User: The target is the CRISPR-associated endonuclease Cas2 from Pantoea, and the binder is an antibody Fv.

Target sequence: MALYFVSYDLVKNKDYSKIIDELKRLGARRMLESYWCLTRPTSGESKNLRDHFKQFIDNDDRLVVSEVTDWAGFNMMDNPNNL

Starting design: VH: DVQLQESGPSLVKPSQTLSLTCSVTGDPDIDAPRSWIRKFPGNRLEYMGYVYSDDSTHYNPSLKSRISITRDTSKNQYYLDLNSVTTEDTATYYCANYALDYWGQGTLVTVSA VL: DIVLTQSPATLSVTPGNSVSLSCRASQSIGYDLHWYQQKSHESPRLLIKAAYQLESGIPSRFSGSGSGTDFTLSINSVETEDFGMYFCQQNVNLRGTFGGGTKLEIK

Structure prediction before any mutation:
């Protein structure tokens, strides 16, 4: 299993509900308000995940998907161990 | 716990509008998007569409000219209107969450003269 | 639209045996494939999210595999409560579709 983090930054319309609902639909967990984690069986899925999630934000919004090999958190809402 | 319940007529005549209500209880997310799905005789499921918290919708293209999904947040209710029904619209109708993780019990609607 | 084809249409099994159910997509859907169970007179129940993720409260004898176009739901040591209909579902590009279903019945 490969671990991915998803982060977004909504610029004009700060209604996050569509991307949040889509992250939930795909079984992602919310580590921070705008920072989520999920897994896929294969590495190299960052581009595919970004292309998928950008459908749920506006053209002016920002989105990053990272494949993660090491993480550490403090006081998170949830964490990758619960995936 | 989230509960969804469909209500409406069980019999509708051809060419009329099928109108159903989904009542939601126990969901702290009052703006959660909801979906409508139907199951035909013969166990075929069809995803009909959903409505977001901003009232924007997404509909199955095969239904786009006939379907309307709306909501009333003050009542925590979601509505399905399907215009110009035929006997081929006879099905069990479900409401569900966008993620399809919670479903109502379903309501059978028969379209018959 | 993306067509999901499930096979077999009906699968007869003796409790205690293991089975595999197939779902094939008409084009690649990545991991956006979800499995549901529907028993008689009940609503569908989500079993597996995103091809692999076992839903909370679902027994560990259920597992999912595959990506792209070919997906499998496996039930290890079928129990009597497992009989019923099984459906796959995808929502790539916001155009959700269901497979035709597999009926799992007692042999």
């Amino acid at each position: 299993m490969a671990l991915y983090f998803v982060s977004y930054d909504l610029v004009k319309n700060k209604d996050y509900s569509k991307i949040i609902d889509e992250l939930k639909r795909l079984g992602a967990r919310r580590m921070l308000e705008s920072y989520w984690c999920l897994t896929r069986p294969t590495s190299g899925e960052s581009k595919n995940l970004r292309d998928h999630f950008k459908q749920f934000i506006d053209n002016d919004d920002r989105l990053v998907v990272s494949e993660v090999t090491d993480w550490a958190g403090f006081n998170m809402m949830d964490n990758p161990n619960n995936l | 716990d989230v509960q969804l319940q469909e209500s409406g007529p069980s019999l509708v005549k051809p060419s009329q509008t099928l109108s159903l209500t989904c009542s939601v209880t126990g969901d702290p997310d009052i703006d959660a998007p909801r979906s409508w799905i139907r199951k035909f005789p013969g166990n075929r499921l069809e995803y009909m569409g959903y409505v977001y918290s901003d009232d924007s919708t997404h509909y199955n293209p095969s239904l786009k000219s006939r379907i309307s999904i709306t909501r009333d947040t003050s009542k925590n209710q979601y509505y399905l209107d399907l215009n110009s029904v035929t006997t081929e619209d006879t099905a069990t109708y479900y409401c569900a969450n966008y993620a399809l993780d919670y479903w109502g019990q379903g309501t059978l609607v028969t379209v018959s003269a | 639209d993306i067509v999901l084809t499930q096979s077999p249409a009906t699968l007869s099994v003796t409790p205690g045996n293991s089975v595999s159910l197939s779902c094939r997509a008409s084009q690649s859907i990545g991991y956006d494939l979800h499995w549901y169970q529907q028993k008689s007179h009940e609503s569908p129940r989500l079993l597996i999210k995103a091809a692999y993720q076992l839903e909370s409260g679902i027994p560990s004898r259920f597992s999912g595999s595959g990506s792209g176009t070919d997906f499998t739901l496996s039930i290890n040591s079928v129990e009597t409560e497992d009989f019923g209909m099984y459906f796959c579902q995808q929502n790539v590009n916001l155009r959700g579709t269901f497979g035709g279903g597999t009926k799992l019945e007692i042999k």

Where does the antibody sit?

Expert: It covers a charged target helix carrying K18, D21, E22 and R25, and reaches a patch around R40, P41 and T42. All structures and outcomes here are computed predictions, unconfirmed by measurement. Numbering runs sequentially along each chain, without an antibody scheme.

User: What does Y to L at light position 31 do?

Expert: Light Y31, in CDR-L1, lies against target R40, P41 and E45 and hydrogen-bonds to T42. Predicted affinity falls, so the starting design remains the reference, the best so far. The variant has no reliable placement, but leucine lacks both the ring and the hydroxyl, and either may matter.

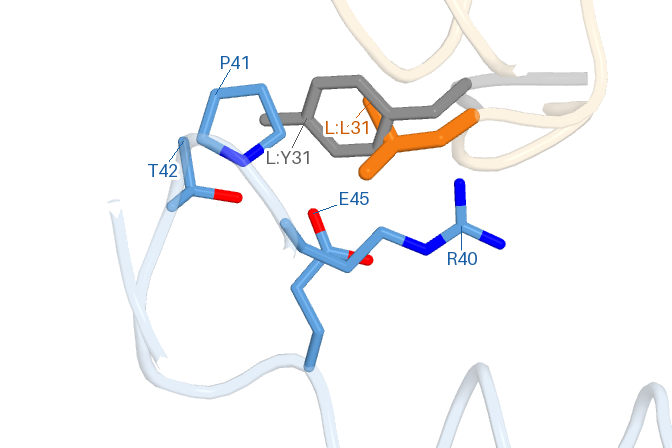
Y to L at light position 31, with the old side chain gray, the new one orange and target R40, P41, T42 and E45 blue. In every panel, a dashed line is a polar contact in that particular model; only those that persist from model to model count as bonds in the text.

User: And Y to L at light position 52?

Expert: Light Y52, in CDR-L2, rests on target P41. Computed binding goes down sharply, and the binding geometry becomes uncertain. Aromatic rings often stack well on proline, which a branched leucine may imitate poorly.

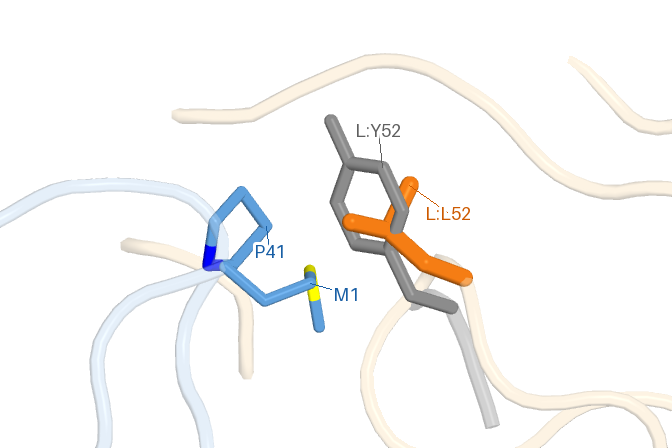
Y to L at light position 52, overlaid on the reference pose near target M1 and P41.

User: What about Y to N at heavy position 98 with Y to H at light position 52?

Expert: Heavy Y98, in CDR-H3, contacts target D21 and R25 and hydrogen-bonds to E22, while light Y52 meets P41. The pair is predicted to be strongly deleterious. No dependable pose emerges; both smaller side chains may give up packing, but their effects cannot be separated.

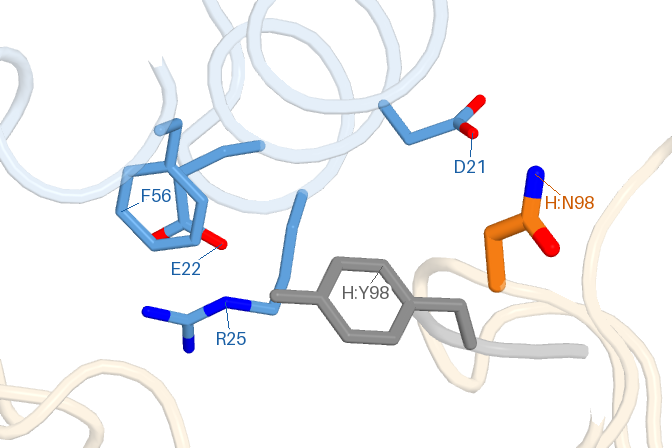
Y to N at heavy position 98, overlaid on the reference pose near target D21, E22 and R25.

User: Suppose a step combines Y to Q at heavy position 98 and Y to L at light position 31?

Expert: These tyrosines touch the target's helix and its P41 patch, respectively. The variant is expected to be a much weaker binder, and its contacts are unresolved. Since the light swap alone costs less, glutamine probably adds damage, perhaps by removing the ring against target R25.

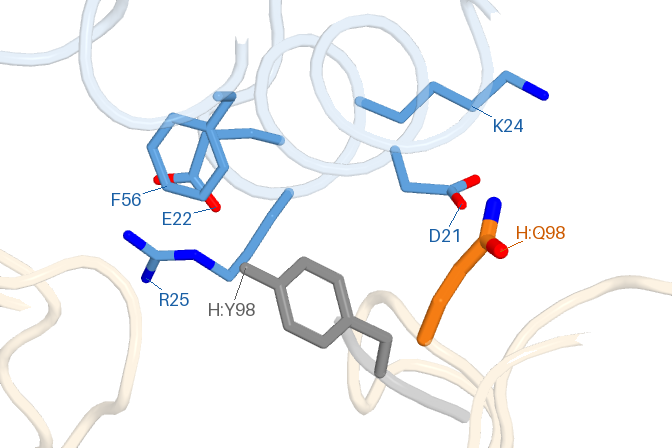
Y to Q at heavy position 98, overlaid on the reference pose near target D21, E22 and R25.

User: How does A to P at heavy position 99 fare?

Expert: Heavy A99, in CDR-H3, sits against target R25. Proline is predicted to destabilize the complex greatly. There is no trustworthy pose to inspect, but its ring restricts the backbone and removes an amide hydrogen, which could distort the loop.

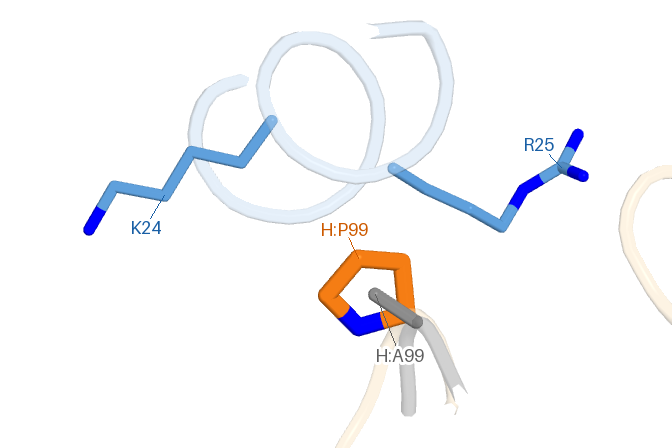
A to P at heavy position 99, overlaid on the reference pose near target K24 and R25.

User: What happens with Y to S at light position 52?

Expert: The tyrosine covers target P41. Predicted affinity falls steeply, leaving the antibody without a clear placement. Serine keeps a hydroxyl, so the missing ring is the likelier problem.

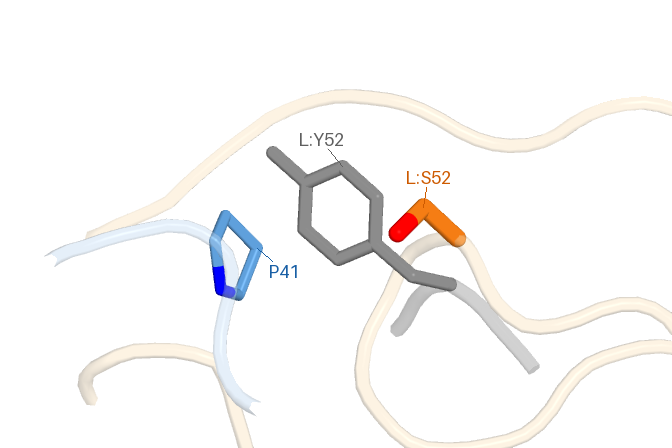
Y to S at light position 52, overlaid on the reference pose near target P41.

User: And Y to F at light position 31 with Q to I at light position 53?

Expert: Light Y31 lies on the target's P41 patch and bonds to T42, while light Q53, in CDR-L2, only grazes target L26, G27, T39 and R40. Computed binding goes far down, with no settled pose. Phenylalanine cannot make the hydroxyl's bond and isoleucine removes a polar group, so either swap could be responsible.

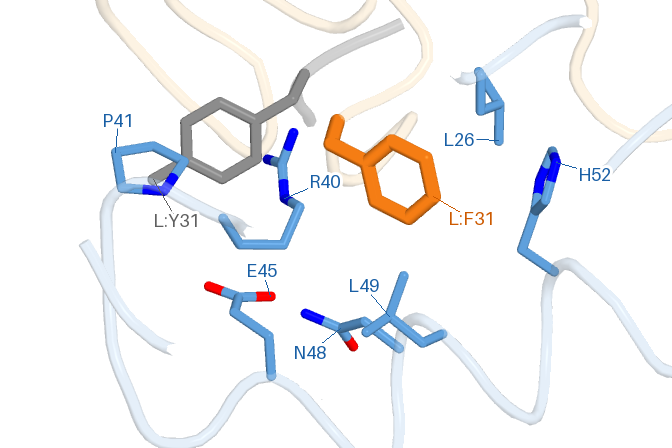
Y to F at light position 31, with target residues including R40, P41 and E45.

User: What about D to E at light position 32 with Q to D at light position 53?

Expert: Light D32, in CDR-L1, forms a salt bridge with target R25 close to the like-charged E22, and light Q53 skims the surface around target G27. This step is predicted to be highly deleterious. The new contacts are uncertain, but a longer acid might fit poorly beside E22, or the added charge at light 53 might go unpaired.

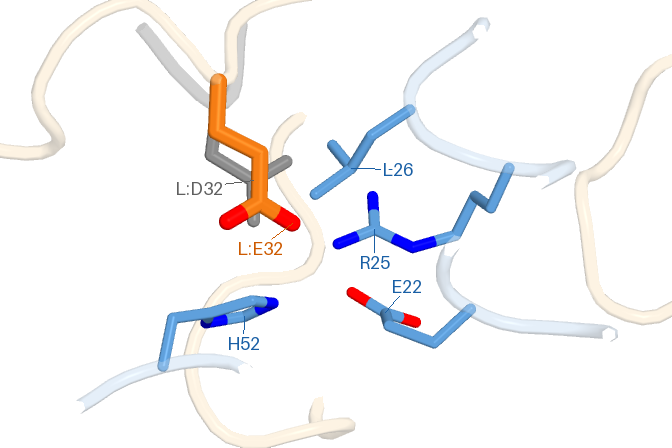
D to E at light position 32, overlaid on the reference pose near target E22 and R25.

User: How about Y to F at light position 52 with L to K at light position 94?

Expert: Light Y52 touches target P41, and light L94, in CDR-L3, leans on target F56. Predicted affinity rises, and both swaps enter the reference. Light F52 contacts target M1, R40 and P41, while light K94 still meets F56. Elsewhere, heavy D29 gains a salt bridge to target K24, and light K49 gains contact with target L26. Without its hydroxyl the ring may settle more snugly, though neither swap can be credited alone.

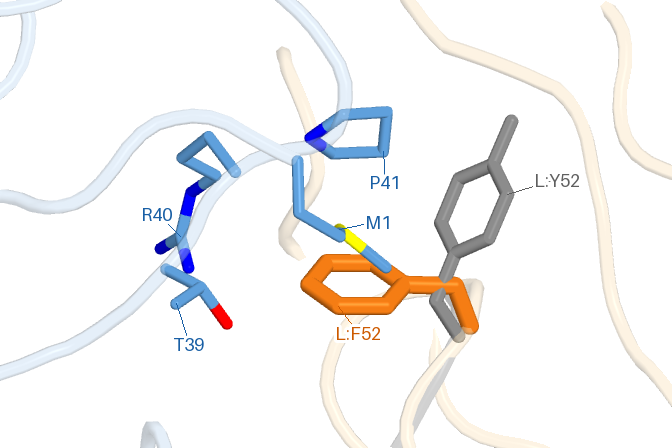
Y to F at light position 52, with target M1, T39, R40 and P41.

User: What comes of Y to K at heavy position 52 with A to S at heavy position 99?

Expert: Heavy Y52, in CDR-H2, lies along target K18, and heavy A99 abuts target R25. A far weaker binder is expected, with no well-defined pose. The new lysine may repel K18, and serine may suit the packing against R25 less well.

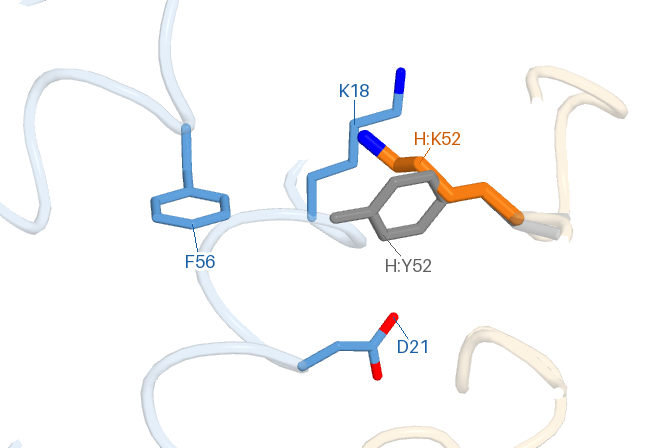
Y to K at heavy position 52, overlaid on the reference pose near target K18, D21 and F56.

User: And P to A at heavy position 33?

Expert: Heavy P33, in CDR-H1, presses against target D21. Computed binding goes up sharply, and the swap joins the reference. The backbone of heavy A33 now hydrogen-bonds to D21, probably because alanine has the amide hydrogen that proline lacks. Light Q53 also gains packing against target G27, while light K49 loses its contact with target L26.

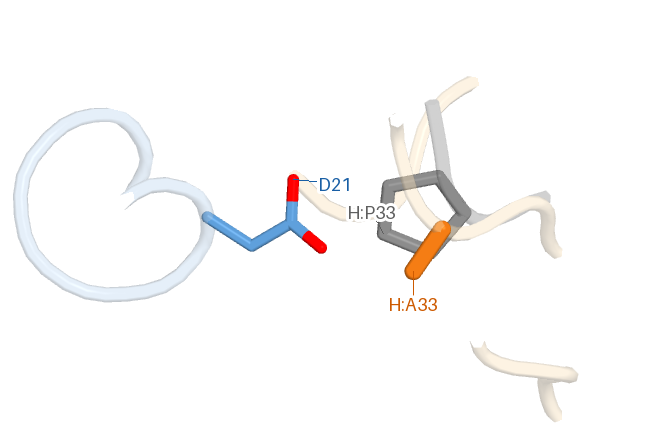
P to A at heavy position 33, with target D21.

User: What if F to Y at light position 52 accompanies K to L at light position 94?

Expert: In this reference, light F52 touches target M1, R40 and P41, while light K94 contacts target F56 and hydrogen-bonds to the Q55 backbone. Reverting both is predicted to destabilize the complex, so F52 and K94 stay. Tyrosine keeps only P41 and leucine only F56, suggesting that the pair's extra contacts still help alongside heavy A33.

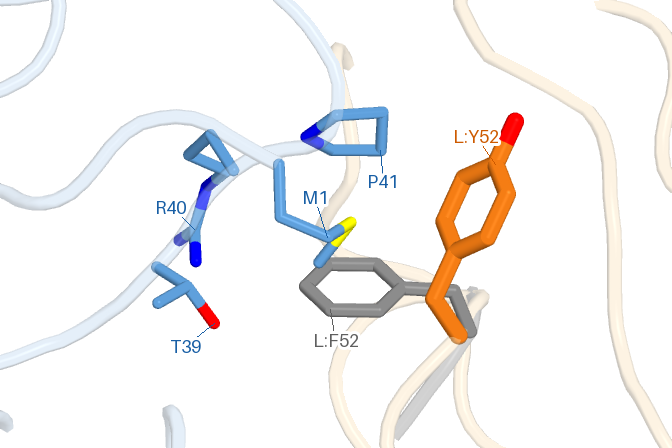
F to Y at light position 52, with target M1, T39, R40 and P41.

User: How does Y to L at light position 31 behave in this reference?

Expert: Here light Y31 rests against target R40 and P41 and hydrogen-bonds to T42. Predicted affinity falls a long way. Leucine retains both packing partners but loses the bond, which points to a role for the hydroxyl, although ring shape may also count.

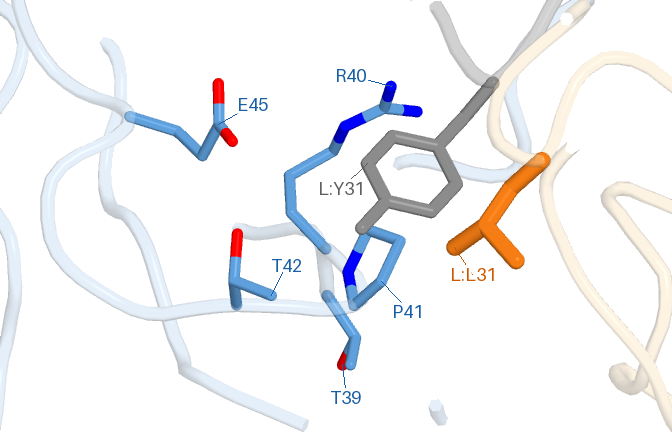
Y to L at light position 31, with target residues including R40, P41 and T42.

User: And F to L at light position 52?

Expert: The phenylalanine spans target M1, R40 and P41. Replacing it is predicted to be strongly deleterious. Leucine reaches only P41, and light Y31 loses its bond to target T42. The ring seems both to cover this patch and to help position that tyrosine.

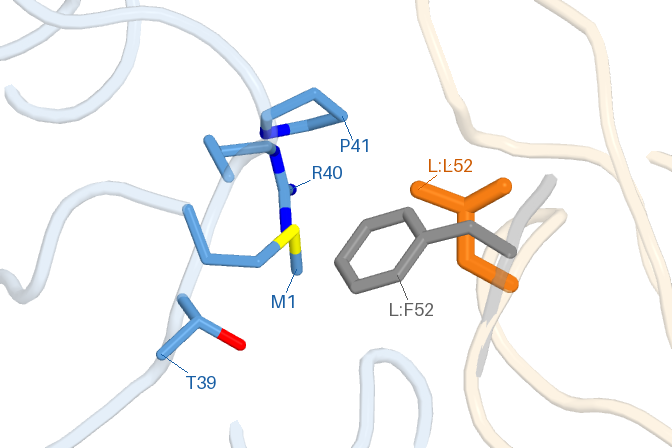
F to L at light position 52, with target M1, T39, R40 and P41.

User: What does N to R at light position 93 do?

Expert: Light N93, in CDR-L3, just brushes target Q55. Computed binding goes down. Arginine makes the same marginal contact, so the contacts do not explain the loss.

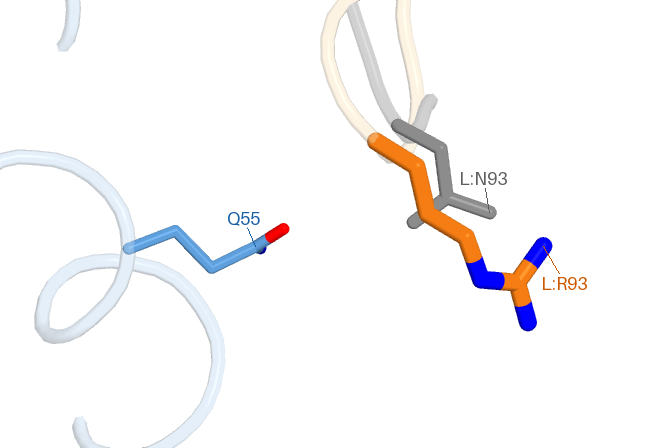
N to R at light position 93, with target Q55.

User: What about D to Q at heavy position 54 with D to E at light position 32?

Expert: Both aspartates form salt bridges, heavy D54 in CDR-H2 with target K18 and light D32 with target R25. The pair is predicted to destabilize the complex severely, and the reference stands. No reliable pose is available, but glutamine removes one charge and glutamate moves the other, potentially disturbing both bridges.

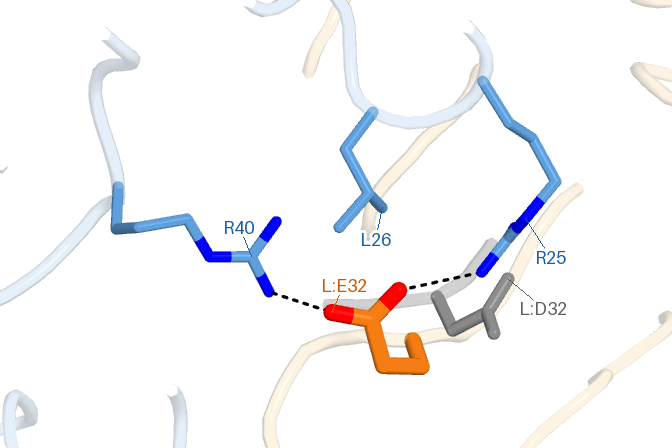
D to E at light position 32, with target R25, L26 and R40.

User: Which design comes out best overall?

Expert: It carries P to A at heavy position 33, Y to F at light position 52 and L to K at light position 94, and is expected to be a much stronger binder than the starting design.

Its sequence is: VH: DVQLQESGPSLVKPSQTLSLTCSVTGDPDIDAARSWIRKFPGNRLEYMGYVYSDDSTHYNPSLKSRISITRDTSKNQYYLDLNSVTTEDTATYYCANYALDYWGQGTLVTVSA VL: DIVLTQSPATLSVTPGNSVSLSCRASQSIGYDLHWYQQKSHESPRLLIKAAFQLESGIPSRFSGSGSGTDFTLSINSVETEDFGMYFCQQNVNKRGTFGGGTKLEIK

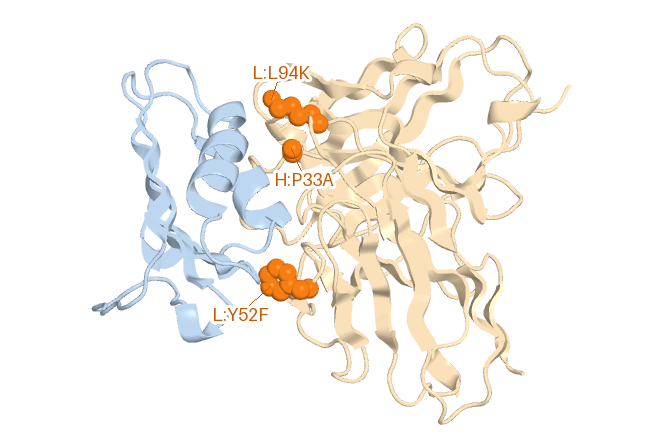
The whole final complex, with the target pale blue, the binder pale orange and side chains that differ from the start as orange spheres.

User: So what does this target want from a binder?

Expert: Along the target helix, the predictions favor alanine over proline at heavy 33, leaving a backbone amide free for target D21. They also favor keeping heavy Y98 and the small heavy A99 against target R25. Light D32 pairs with R25, while heavy Y52 and D54 meet target K18; these look worth keeping, though the evidence comes only from combined swaps.

Around target P41, the predictions favor two aromatic rings: tyrosine at light 31, with its hydroxyl on target T42, and phenylalanine at light 52. The edge of phenylalanine over tyrosine appears only together with light K94, which reaches target Q55 and F56.

They argue against leucine at either of those aromatic positions, serine at light 52, proline at heavy 99 and arginine at light 93. Less certainly, they also disfavor smaller polar residues at heavy 98, a positive charge facing target K18, and lengthening or neutralizing the salt-bridging aspartates.